# Antibody Fv variants against a repressor protein

Target, a repressor protein from the Terrabacteria group: MAKSSTNVNFKLQSLRKEKNMSYESVAKEVGICKAYYWQIENGNRRLYYDLALKIANVFKLKPDELFYEYYK

Starting Fv: VH: QVQLVQSGAEVKKPGASVKVSCKAFGYTFTSYDIHWVRQAPGQGLEWVGWIYPLDGITNYAQKFQGRVTMTRDTSISTAYMELSRLRSDDTAVYYCARDTPATSGFDIWGQGTMVTVSS VL: DIQMTQSPSSVSASVGDRVTIACRASESIHMNLNWYQQRPGKAPQLLIYAADDLESGVPSRFSGSGSGTDFTLTINSLQPEDFATYYCQQAYSEYLTFGGGTKLEIK

Structure prediction before any mutation:
């Protein structure tokens, strides 16, 4: 029986897919590896504010516009 | 220049506790998780847990819950792992290692600390 | 906990050979797989992260592949300094686990 809990940040995923970006390309822009970025998008890792700023900037958003609803 | 330096070998009796230190050099200690990994003689690697030095939050492998405590002293860039109620099968080399978002792996390891538990 | 199974447990090979080492996860870990090299008496060293990315300073004869549950470390043109034990490690779960190791002996 697979674990049923999912923590995908669907807004982040949609923004990335809309820009036709891979995990690797977003990760490269923010200075992390693709596995680490995957973990952020899928809720497997704590998101520190400095990284939240960098990721939001890739999509020309403020951190709250991208992350507030996910982490509230 | 970036390195982790651990305290020296320890010999303990069953039932005692051991506290191993891990001092960081050449990077911002508070910015990266410190993991502890052990290796019994002739055996593989076993993850013990991690600590985030900035806020002191920890996560321990289920096997060690209730026996391990990880702490840090940010003023001297040092992480600690204390294992209590020691038994002979805790005999191992204990490593500290840095986790980094750049790799999501352990890119810097301490030299290891041998802990021997014998009666 | 996610079990990581390595095979073979040991392998003996000659300088210049191509060697492959397998690692299987008990459930999907996507690309969250690291490889380490441990020389006798030394701490492990990171070789490969995120399944297929080489750590800085690692020779290009090392490569990683795989995703999901099945992963491979390949050493092309084996060198004498590659005598070591190799470990895979999943970085997916809240609780990290290593494979049992593969000892590479050079003849």
């Amino acid at each position: 029986m697979a674990k049923s809990s999912t923590n995908v940040n669907f807004k982040l995923q949609s923004l990335r897919k809309e820009k036709n970006m891979s995990y690797e390309s977003v990760a490269k822009e923010v200075g992390i590896c693709k596995a680490y970025y995957w973990q952020i998008e899928n809720g497997n890792r704590r998101l520190y504010y400095d990284l939240a700023l960098k990721i939001a900037n890739v999509f020309k958003l403020k951190p709250d516009e991208l992350f507030y609803e996910y982490y509230k | 220049q970036v390195q982790l330096v651990q305290s020296g070998a320890e010999v303990k009796k069953p039932g005692a506790s051991v506290k191993v230190s891990c001092k960081a050099f050449g990077y911002t200690f508070t910015s990266y998780d410190i993991h502890w990994v052990r290796q019994a003689p002739g055996q593989g690697l076993e993850w013990v847990g991690w600590i985030y030095p900035l806020d002191g939050i920890t996560n321990y492998a289920q096997k060690f819950q209730g026996r391990v405590t990880m702490t840090r002293d940010t003023s001297i860039s040092t992480a600690y792992m204390e294992l209590s109620r020691l038994r002979s099968d805790d005999t191992a080399v204990y490593y500290c290692a840095r986790d980094t978002p750049a790799t999501s792996g352990f890119d810097i390891w301490g030299q290891g600390t041998m802990v021997t538990v014998s009666s | 906990d996610i079990q990581m199974t390595q095979s073979p447990s040991s392998v003996s090979a000659s300088v210049g050979d191509r060697v492959t080492i397998a690692c299987r996860a008990s459930e999907s870990i996507h690309m969250n797989l690291n490889w380490y090299q441990q020389r006798p008496g030394k701490a492990p060293q990171l070789l490969i992260y995120a399944a297929d990315d080489l750590e800085s300073g690692v020779p290009s004869r090392f490569s990683g592949s795989g995703s999901g549950t099945d992963f491979t470390l390949t050493i092309n043109s084996l060198q004498p300094e590659d005598f070591a034990t190799y470990y895979c490690q999943q970085a997916y779960s809240e609780y990290l686990t290593f494979g049992g190791g593969t000892k590479l002996e050079i003849k």

The site on the target combined a helical face (Lys34, Ala35, Tyr36, Trp38 and Gln39, with Tyr23 and Glu24 nearby) and loop residues including Ile32, Cys33, Asn44, Arg45, Arg46 and Tyr48. It offered a mix of aromatic surface and positive charge.

All structures and outcomes here were computed rather than measured. Numbering runs sequentially along each chain, without an antibody scheme. The incumbent is the best design so far, initially the starting Fv.

## Light p.Asp52Pro and p.Asp53Glu

The variant with light p.Asp52Pro and p.Asp53Glu was predicted to associate far less readily than the incumbent. These CDR-L2 aspartates had formed salt bridges with target Lys34, although Asp53 also sat near the like-charged target Glu24. The variant could not be placed reliably. Proline removed a charge and may have distorted the loop, but neither change was tested alone.

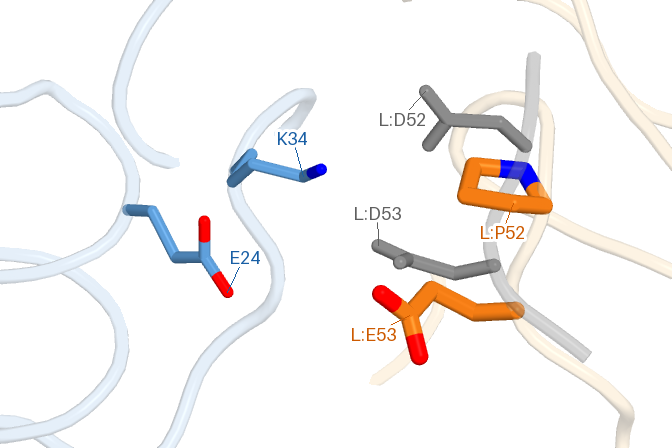
Light p.Asp52Pro and p.Asp53Glu near target Glu24 and Lys34, with old side chains gray, new ones orange and target residues blue. These views use one predicted model apiece and draw its polar contacts as dashes; a bond that most other predictions lack is treated as absent in the text.

## Heavy p.Ser104Arg

The thing to know about heavy p.Ser104Arg is that it weakened the modelled interaction. This CDR-H3 serine had rested against target Tyr36 and hydrogen-bonded to Arg45. No trustworthy binding geometry emerged, but I suspect a long cation fitted poorly beside the target's own arginine.

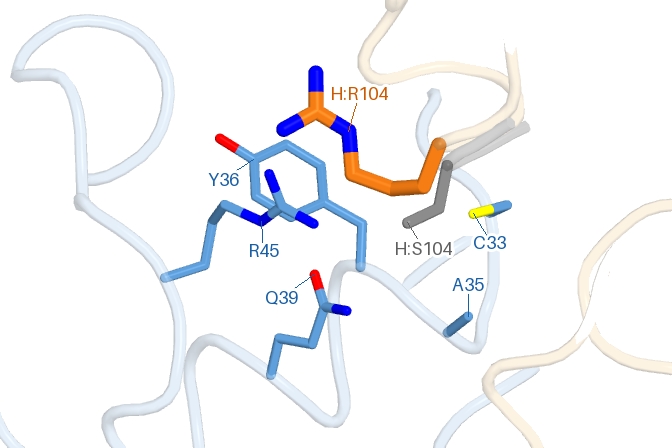
Heavy p.Ser104Arg with target Tyr36, Gln39 and Arg45.

## Heavy p.Thr103Ile

The way I see it, heavy p.Thr103Ile was a predicted loss for binding. The CDR-H3 threonine had only grazed target Cys33, and the variant's placement was uncertain, so the contacts did not explain the loss.

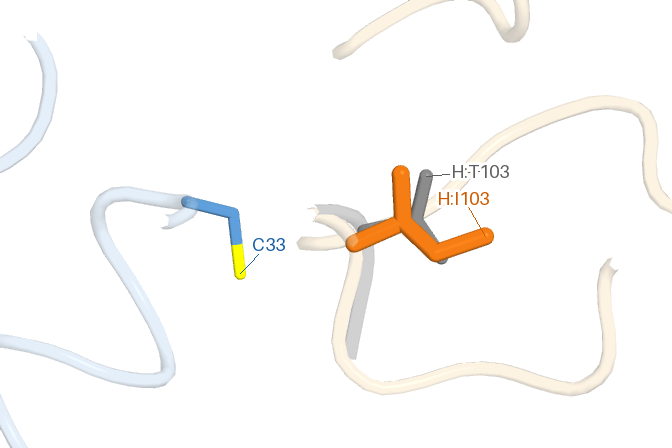
Heavy p.Thr103Ile beside target Cys33.

## Heavy p.Pro101Asn and p.Ala102Gly

Following heavy p.Pro101Asn and p.Ala102Gly, the complex showed impaired predicted binding. In CDR-H3, Pro101 had packed against target Ile32 and Tyr36 and shared a backbone hydrogen bond with Cys33, while heavy Ala102 skimmed the same target loop. No dependable complex emerged. Together the changes may have made CDR-H3 too flexible.

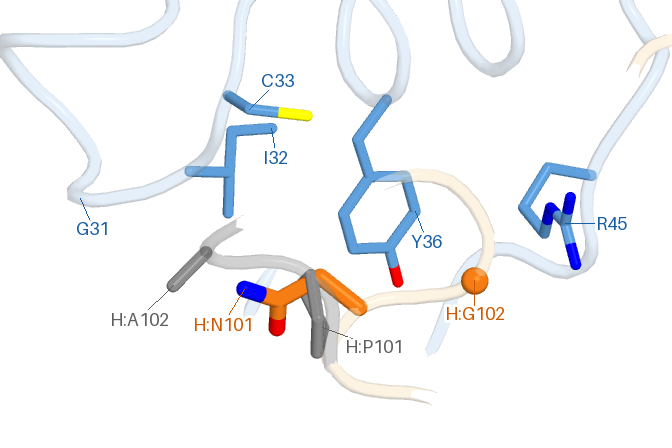
Heavy p.Pro101Asn and p.Ala102Gly with target Gly31, Ile32, Cys33 and Tyr36.

## Light p.Tyr49Ile

In silico, light p.Tyr49Ile lowered the expected affinity. This framework tyrosine had lain against target Cys33. Isoleucine's contacts could not be established, but a shorter, branched side chain might not replace the ring's broad face.

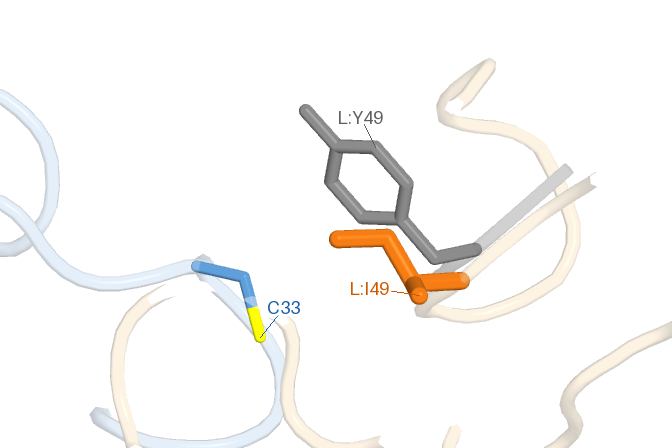
Light p.Tyr49Ile beside target Cys33.

## Heavy p.Tyr52Lys and light p.Met31Asn

With heavy p.Tyr52Lys and light p.Met31Asn, the Fv was predicted to associate far less readily. Heavy Tyr52 in CDR-H2 had packed against target Tyr48, and light Met31 in CDR-L1 against target Lys34, Ala35 and Trp38. Both changes traded packing surface for more polar groups, but the model was unreliable and their effects could not be separated.

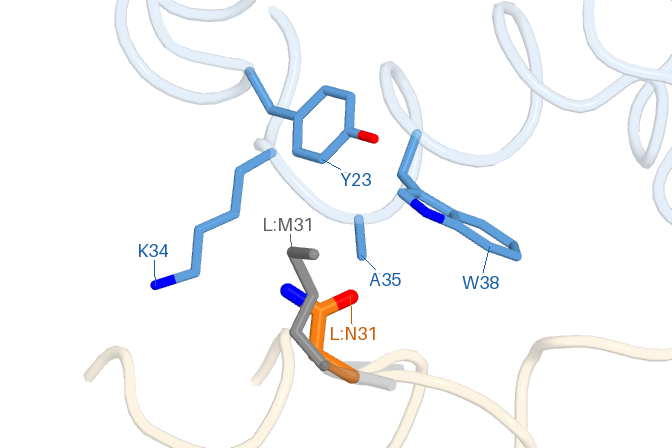
Light p.Met31Asn with target Tyr23, Lys34, Ala35 and Trp38.

## Heavy p.Thr103Met

The main point about heavy p.Thr103Met is that it weakened the computed interaction. Threonine's faint contact with target Cys33 again explained little, and the variant had no convincing placement. Since isoleucine also lost ground, the small polar threonine may have supported the loop's shape.

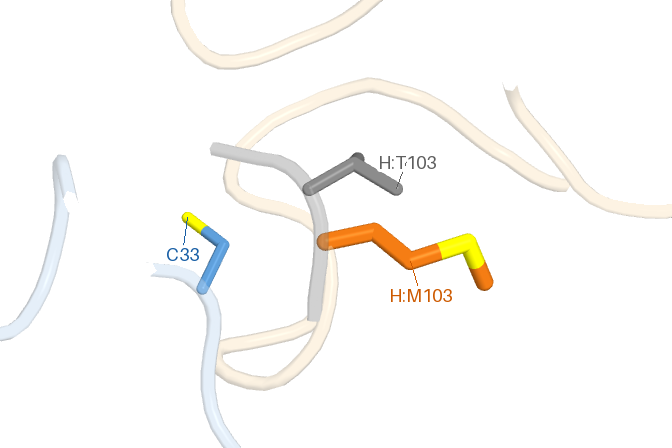
Heavy p.Thr103Met beside target Cys33.

## Heavy p.Ile57Lys

I read heavy p.Ile57Lys as a predicted gain for binding, and it became the incumbent. The CDR-H2 isoleucine had only brushed target Arg46, and lysine made no lasting target contact. However, Arg46 switched its salt bridge from heavy Asp55 to heavy Asp33, and heavy Pro101 gained packing against target Tyr48. The benefit was probably indirect, perhaps through altered local electrostatics.

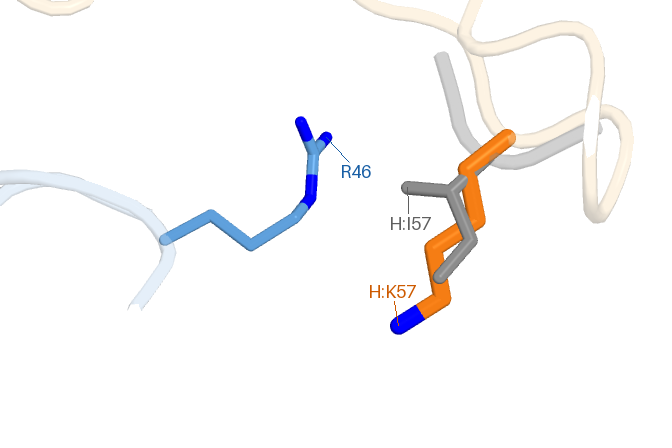
Heavy p.Ile57Lys near target Arg46.

## Light p.Met31Glu

After light p.Met31Glu, predicted binding was about the same, and the change was dropped. Methionine's packing against target Tyr23, Lys34, Ala35 and Trp38 gave way to a salt bridge with Lys34, while light Asp53 lost its bridge to that lysine. The new pairing apparently only offset what was lost.

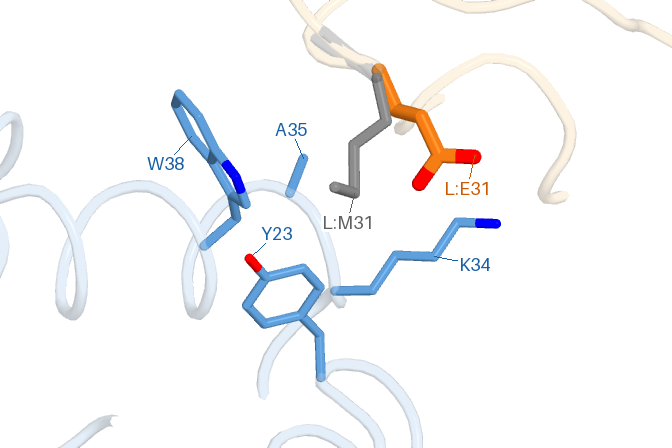
Light p.Met31Glu with target Tyr23, Lys34, Ala35 and Trp38.

## Heavy p.Ser31Thr and light p.Asn32His

In silico, heavy p.Ser31Thr with light p.Asn32His left expected affinity essentially unaltered, so neither was kept. In CDR-H1, threonine made a backbone hydrogen bond with target Tyr48, which serine had scarcely reached. In CDR-L1, histidine replaced asparagine's hydrogen bond to target Gln39 with broader packing across Ala35, Trp38 and Gln39. Heavy Ser104 also lost its bond to target Arg45, so gains and losses may have cancelled.

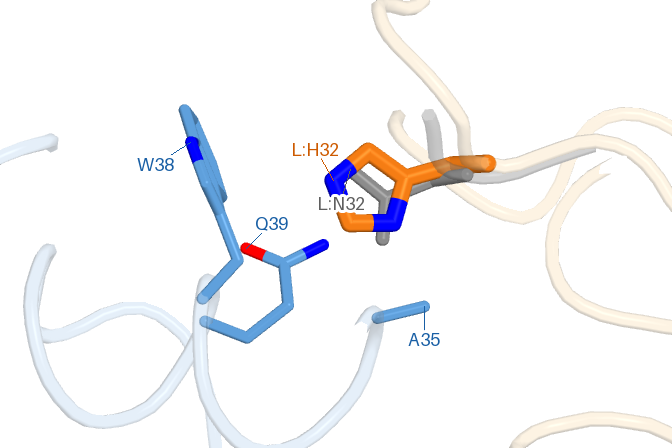
Light p.Asn32His with target Ala35, Trp38 and Gln39.

## Heavy p.Asp99Ser

The heavy p.Asp99Ser variant was predicted to associate far less readily than the incumbent. The CDR-H3 aspartate had formed a salt bridge with target Arg45, whereas the neutral serine found no stable partner. Heavy Asp33, Pro101 and Ser104 also lost their respective interactions with target Arg46, Tyr48 and Arg45, and heavy Lys57 ended up near the like-charged Arg46. I infer that Asp99 anchored this whole target loop.

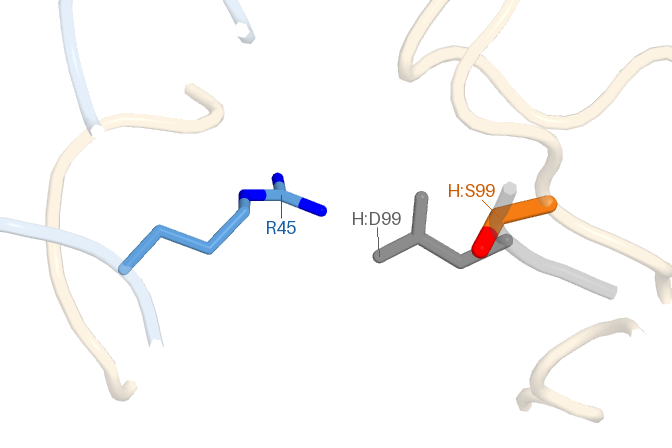
Heavy p.Asp99Ser near target Arg45.

## Heavy p.Pro101Trp

The thing to know about heavy p.Pro101Trp is that it greatly weakened the predicted interaction. Tryptophan kept proline's contacts with target Ile32, Cys33 and Tyr36, and reached Leu51 and Lys54 instead of Tyr48. Heavy Trp50 also gained packing against target Arg46. The added reach probably could not compensate for losing a compact, rigid ring.

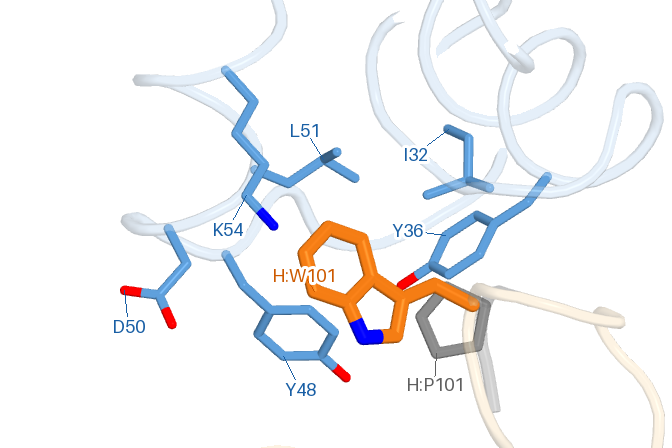
Heavy p.Pro101Trp with target Ile32, Tyr36, Tyr48, Leu51 and Lys54.

## Heavy p.Ser104Ala and light p.Asn32Ser

As I see it, heavy p.Ser104Ala with light p.Asn32Ser was a computed gain for binding, and both joined the incumbent. Alanine stayed against target Tyr36 without serine's hydrogen bond to target Arg45. Light Ser32 only grazed target Ala35 and Gln39, giving up asparagine's bond to Gln39. Elsewhere, light Ala91 gained a backbone hydrogen bond with target Arg45, and light Met31 came off target Trp38. Smaller side chains may have let the surfaces settle better, though neither change could be credited alone.

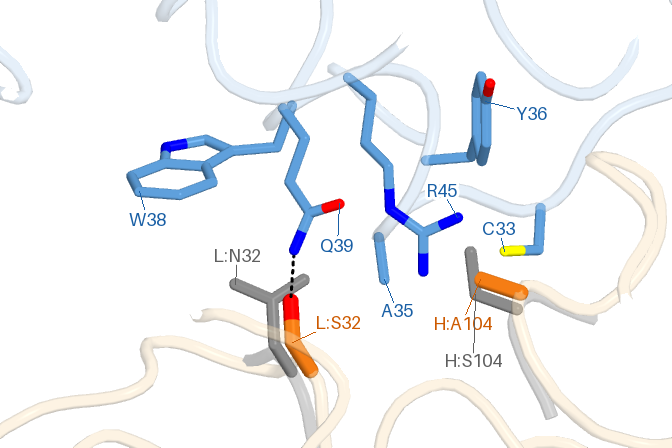
Heavy p.Ser104Ala and light p.Asn32Ser with target Ala35, Tyr36, Gln39 and Arg45.

## Heavy p.Pro101Lys

Following heavy p.Pro101Lys, modelled binding was severely impaired. Lysine retained contacts with target Cys33, Tyr36 and Tyr48 and added a salt bridge to Asp50, but no longer packed against Ile32. Among other shifts, heavy Asp33 gained a hydrogen bond to target Tyr48, while light Ala91 lost its bond to target Arg45. Again, proline's shape seemed to matter more than new contacts.

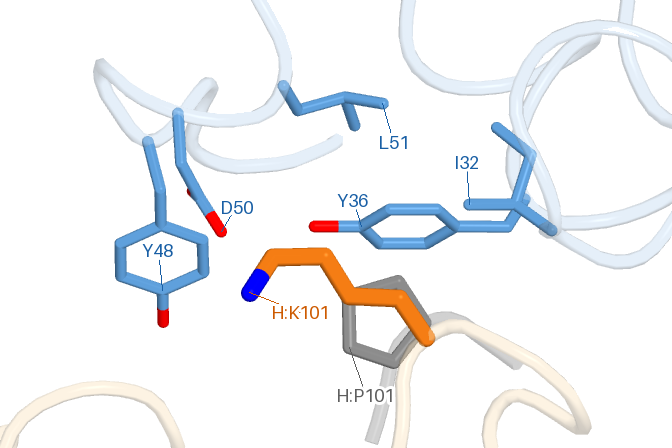
Heavy p.Pro101Lys with target Ile32, Tyr36, Tyr48 and Asp50.

## Light p.Tyr92Gly

In silico, light p.Tyr92Gly raised the expected affinity, and it was carried forward. In the incumbent, this CDR-L3 tyrosine had leaned on target Trp38; glycine instead made a backbone hydrogen bond with target Asn44. Heavy Trp50 gained packing against target Arg46, although heavy Tyr32, heavy Ala102 and light Met31 lost interactions with target Tyr48, Cys33 and Ala35, respectively. Glycine's backbone freedom may have allowed a better overall fit.

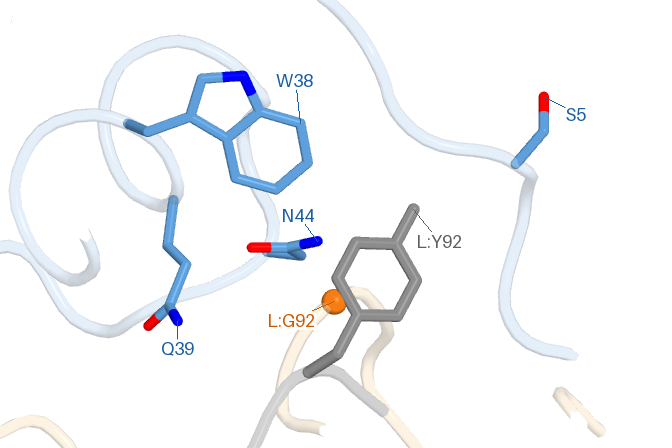
Light p.Tyr92Gly with target Trp38, Gln39 and Asn44.

## Light p.Ala91Gly

The light p.Ala91Gly variant was predicted to associate about as readily as the incumbent, so alanine stayed. Either residue at this CDR-L3 position made a backbone hydrogen bond with target Gln39, suggesting that the methyl group mattered little.

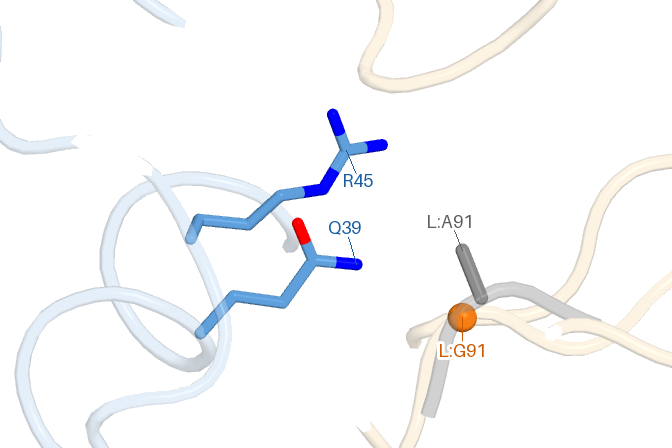
Light p.Ala91Gly with target Gln39 and Arg45.

## Light p.Glu94Asp

The point about light p.Glu94Asp is that it left the computed interaction much as it was, and it was not kept. Both acids in this CDR-L3 position merely skimmed target Lys3 and Asn44, with aspartate also brushing Gly43. The position was probably too peripheral for the shortening to matter.

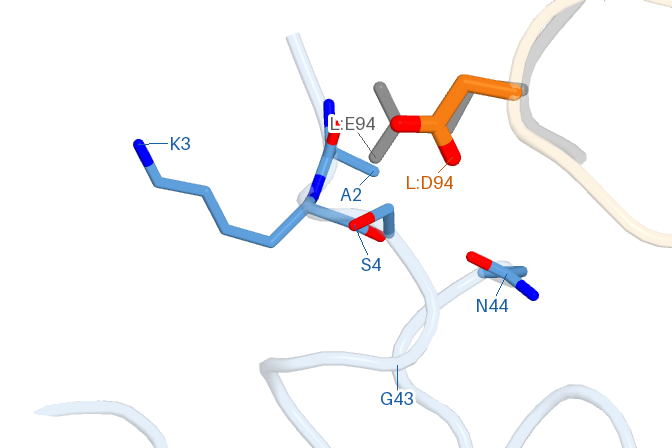
Light p.Glu94Asp near target Lys3, Gly43 and Asn44.

## Heavy p.Pro101Val

I count heavy p.Pro101Val as a predicted loss for binding. Valine reproduced proline's packing against target Ile32, Tyr36 and Tyr48 and its backbone bond with Cys33, so the contacts did not explain the result. Losing proline's backbone restraint would fit every variant tried here, with extra bulk perhaps making tryptophan and lysine costlier.

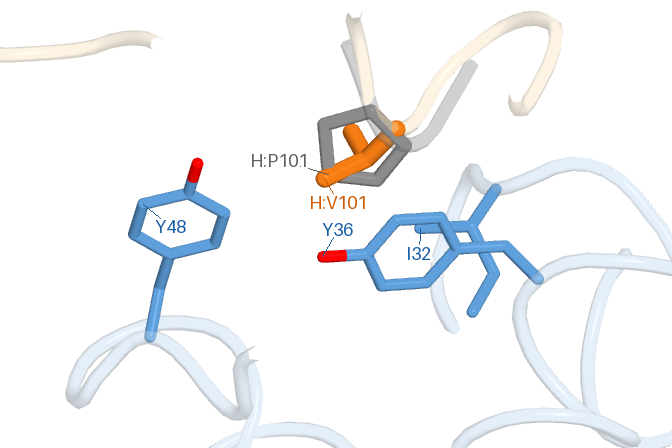
Heavy p.Pro101Val with target Ile32, Tyr36 and Tyr48.

## The resulting Fv

The best design overall: VH: QVQLVQSGAEVKKPGASVKVSCKAFGYTFTSYDIHWVRQAPGQGLEWVGWIYPLDGKTNYAQKFQGRVTMTRDTSISTAYMELSRLRSDDTAVYYCARDTPATAGFDIWGQGTMVTVSS VL: DIQMTQSPSSVSASVGDRVTIACRASESIHMSLNWYQQRPGKAPQLLIYAADDLESGVPSRFSGSGSGTDFTLTINSLQPEDFATYYCQQAGSEYLTFGGGTKLEIK

It carried heavy p.Ile57Lys and p.Ser104Ala plus light p.Asn32Ser and p.Tyr92Gly, and was predicted to bind far better than the starting Fv. In its confidently modelled interface, light Ser32 hydrogen-bonded to target Gln39, and heavy Ala104 made a backbone hydrogen bond with target Arg45.

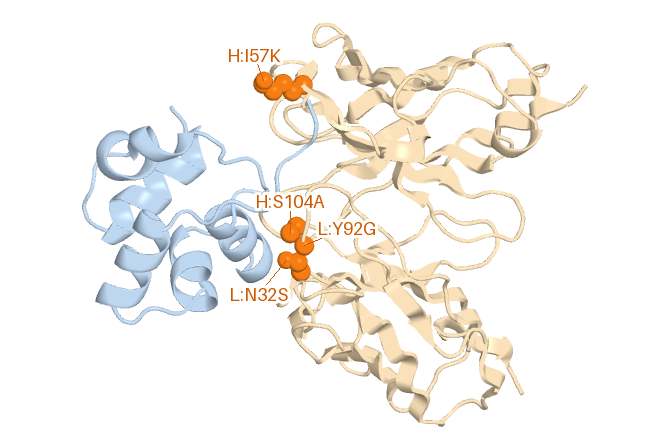
The whole final complex, with the target pale blue, the Fv pale orange and changed side chains as orange spheres.

## What this target wants

The predictions favored acids facing the target's cations: heavy Asp99 at Arg45 most clearly, alongside heavy Asp33 at Arg46 and light Asp52 and Asp53 at Lys34. They favored proline at heavy 101 against target Ile32, Tyr36 and Tyr48, threonine at heavy 103, and tyrosine at light 49 against target Cys33. Heavy Trp50 and Tyr52 supplied aromatic packing around target Arg46 and Tyr48, while lysine at heavy 57 seemed to help indirectly.

Small residues were preferred at light 92 and, as a pair, at heavy 104 and light 32. The predictions argued against removing the charge at heavy 99, replacing heavy Pro101, putting larger hydrophobic residues at heavy 103 or placing arginine at heavy 104.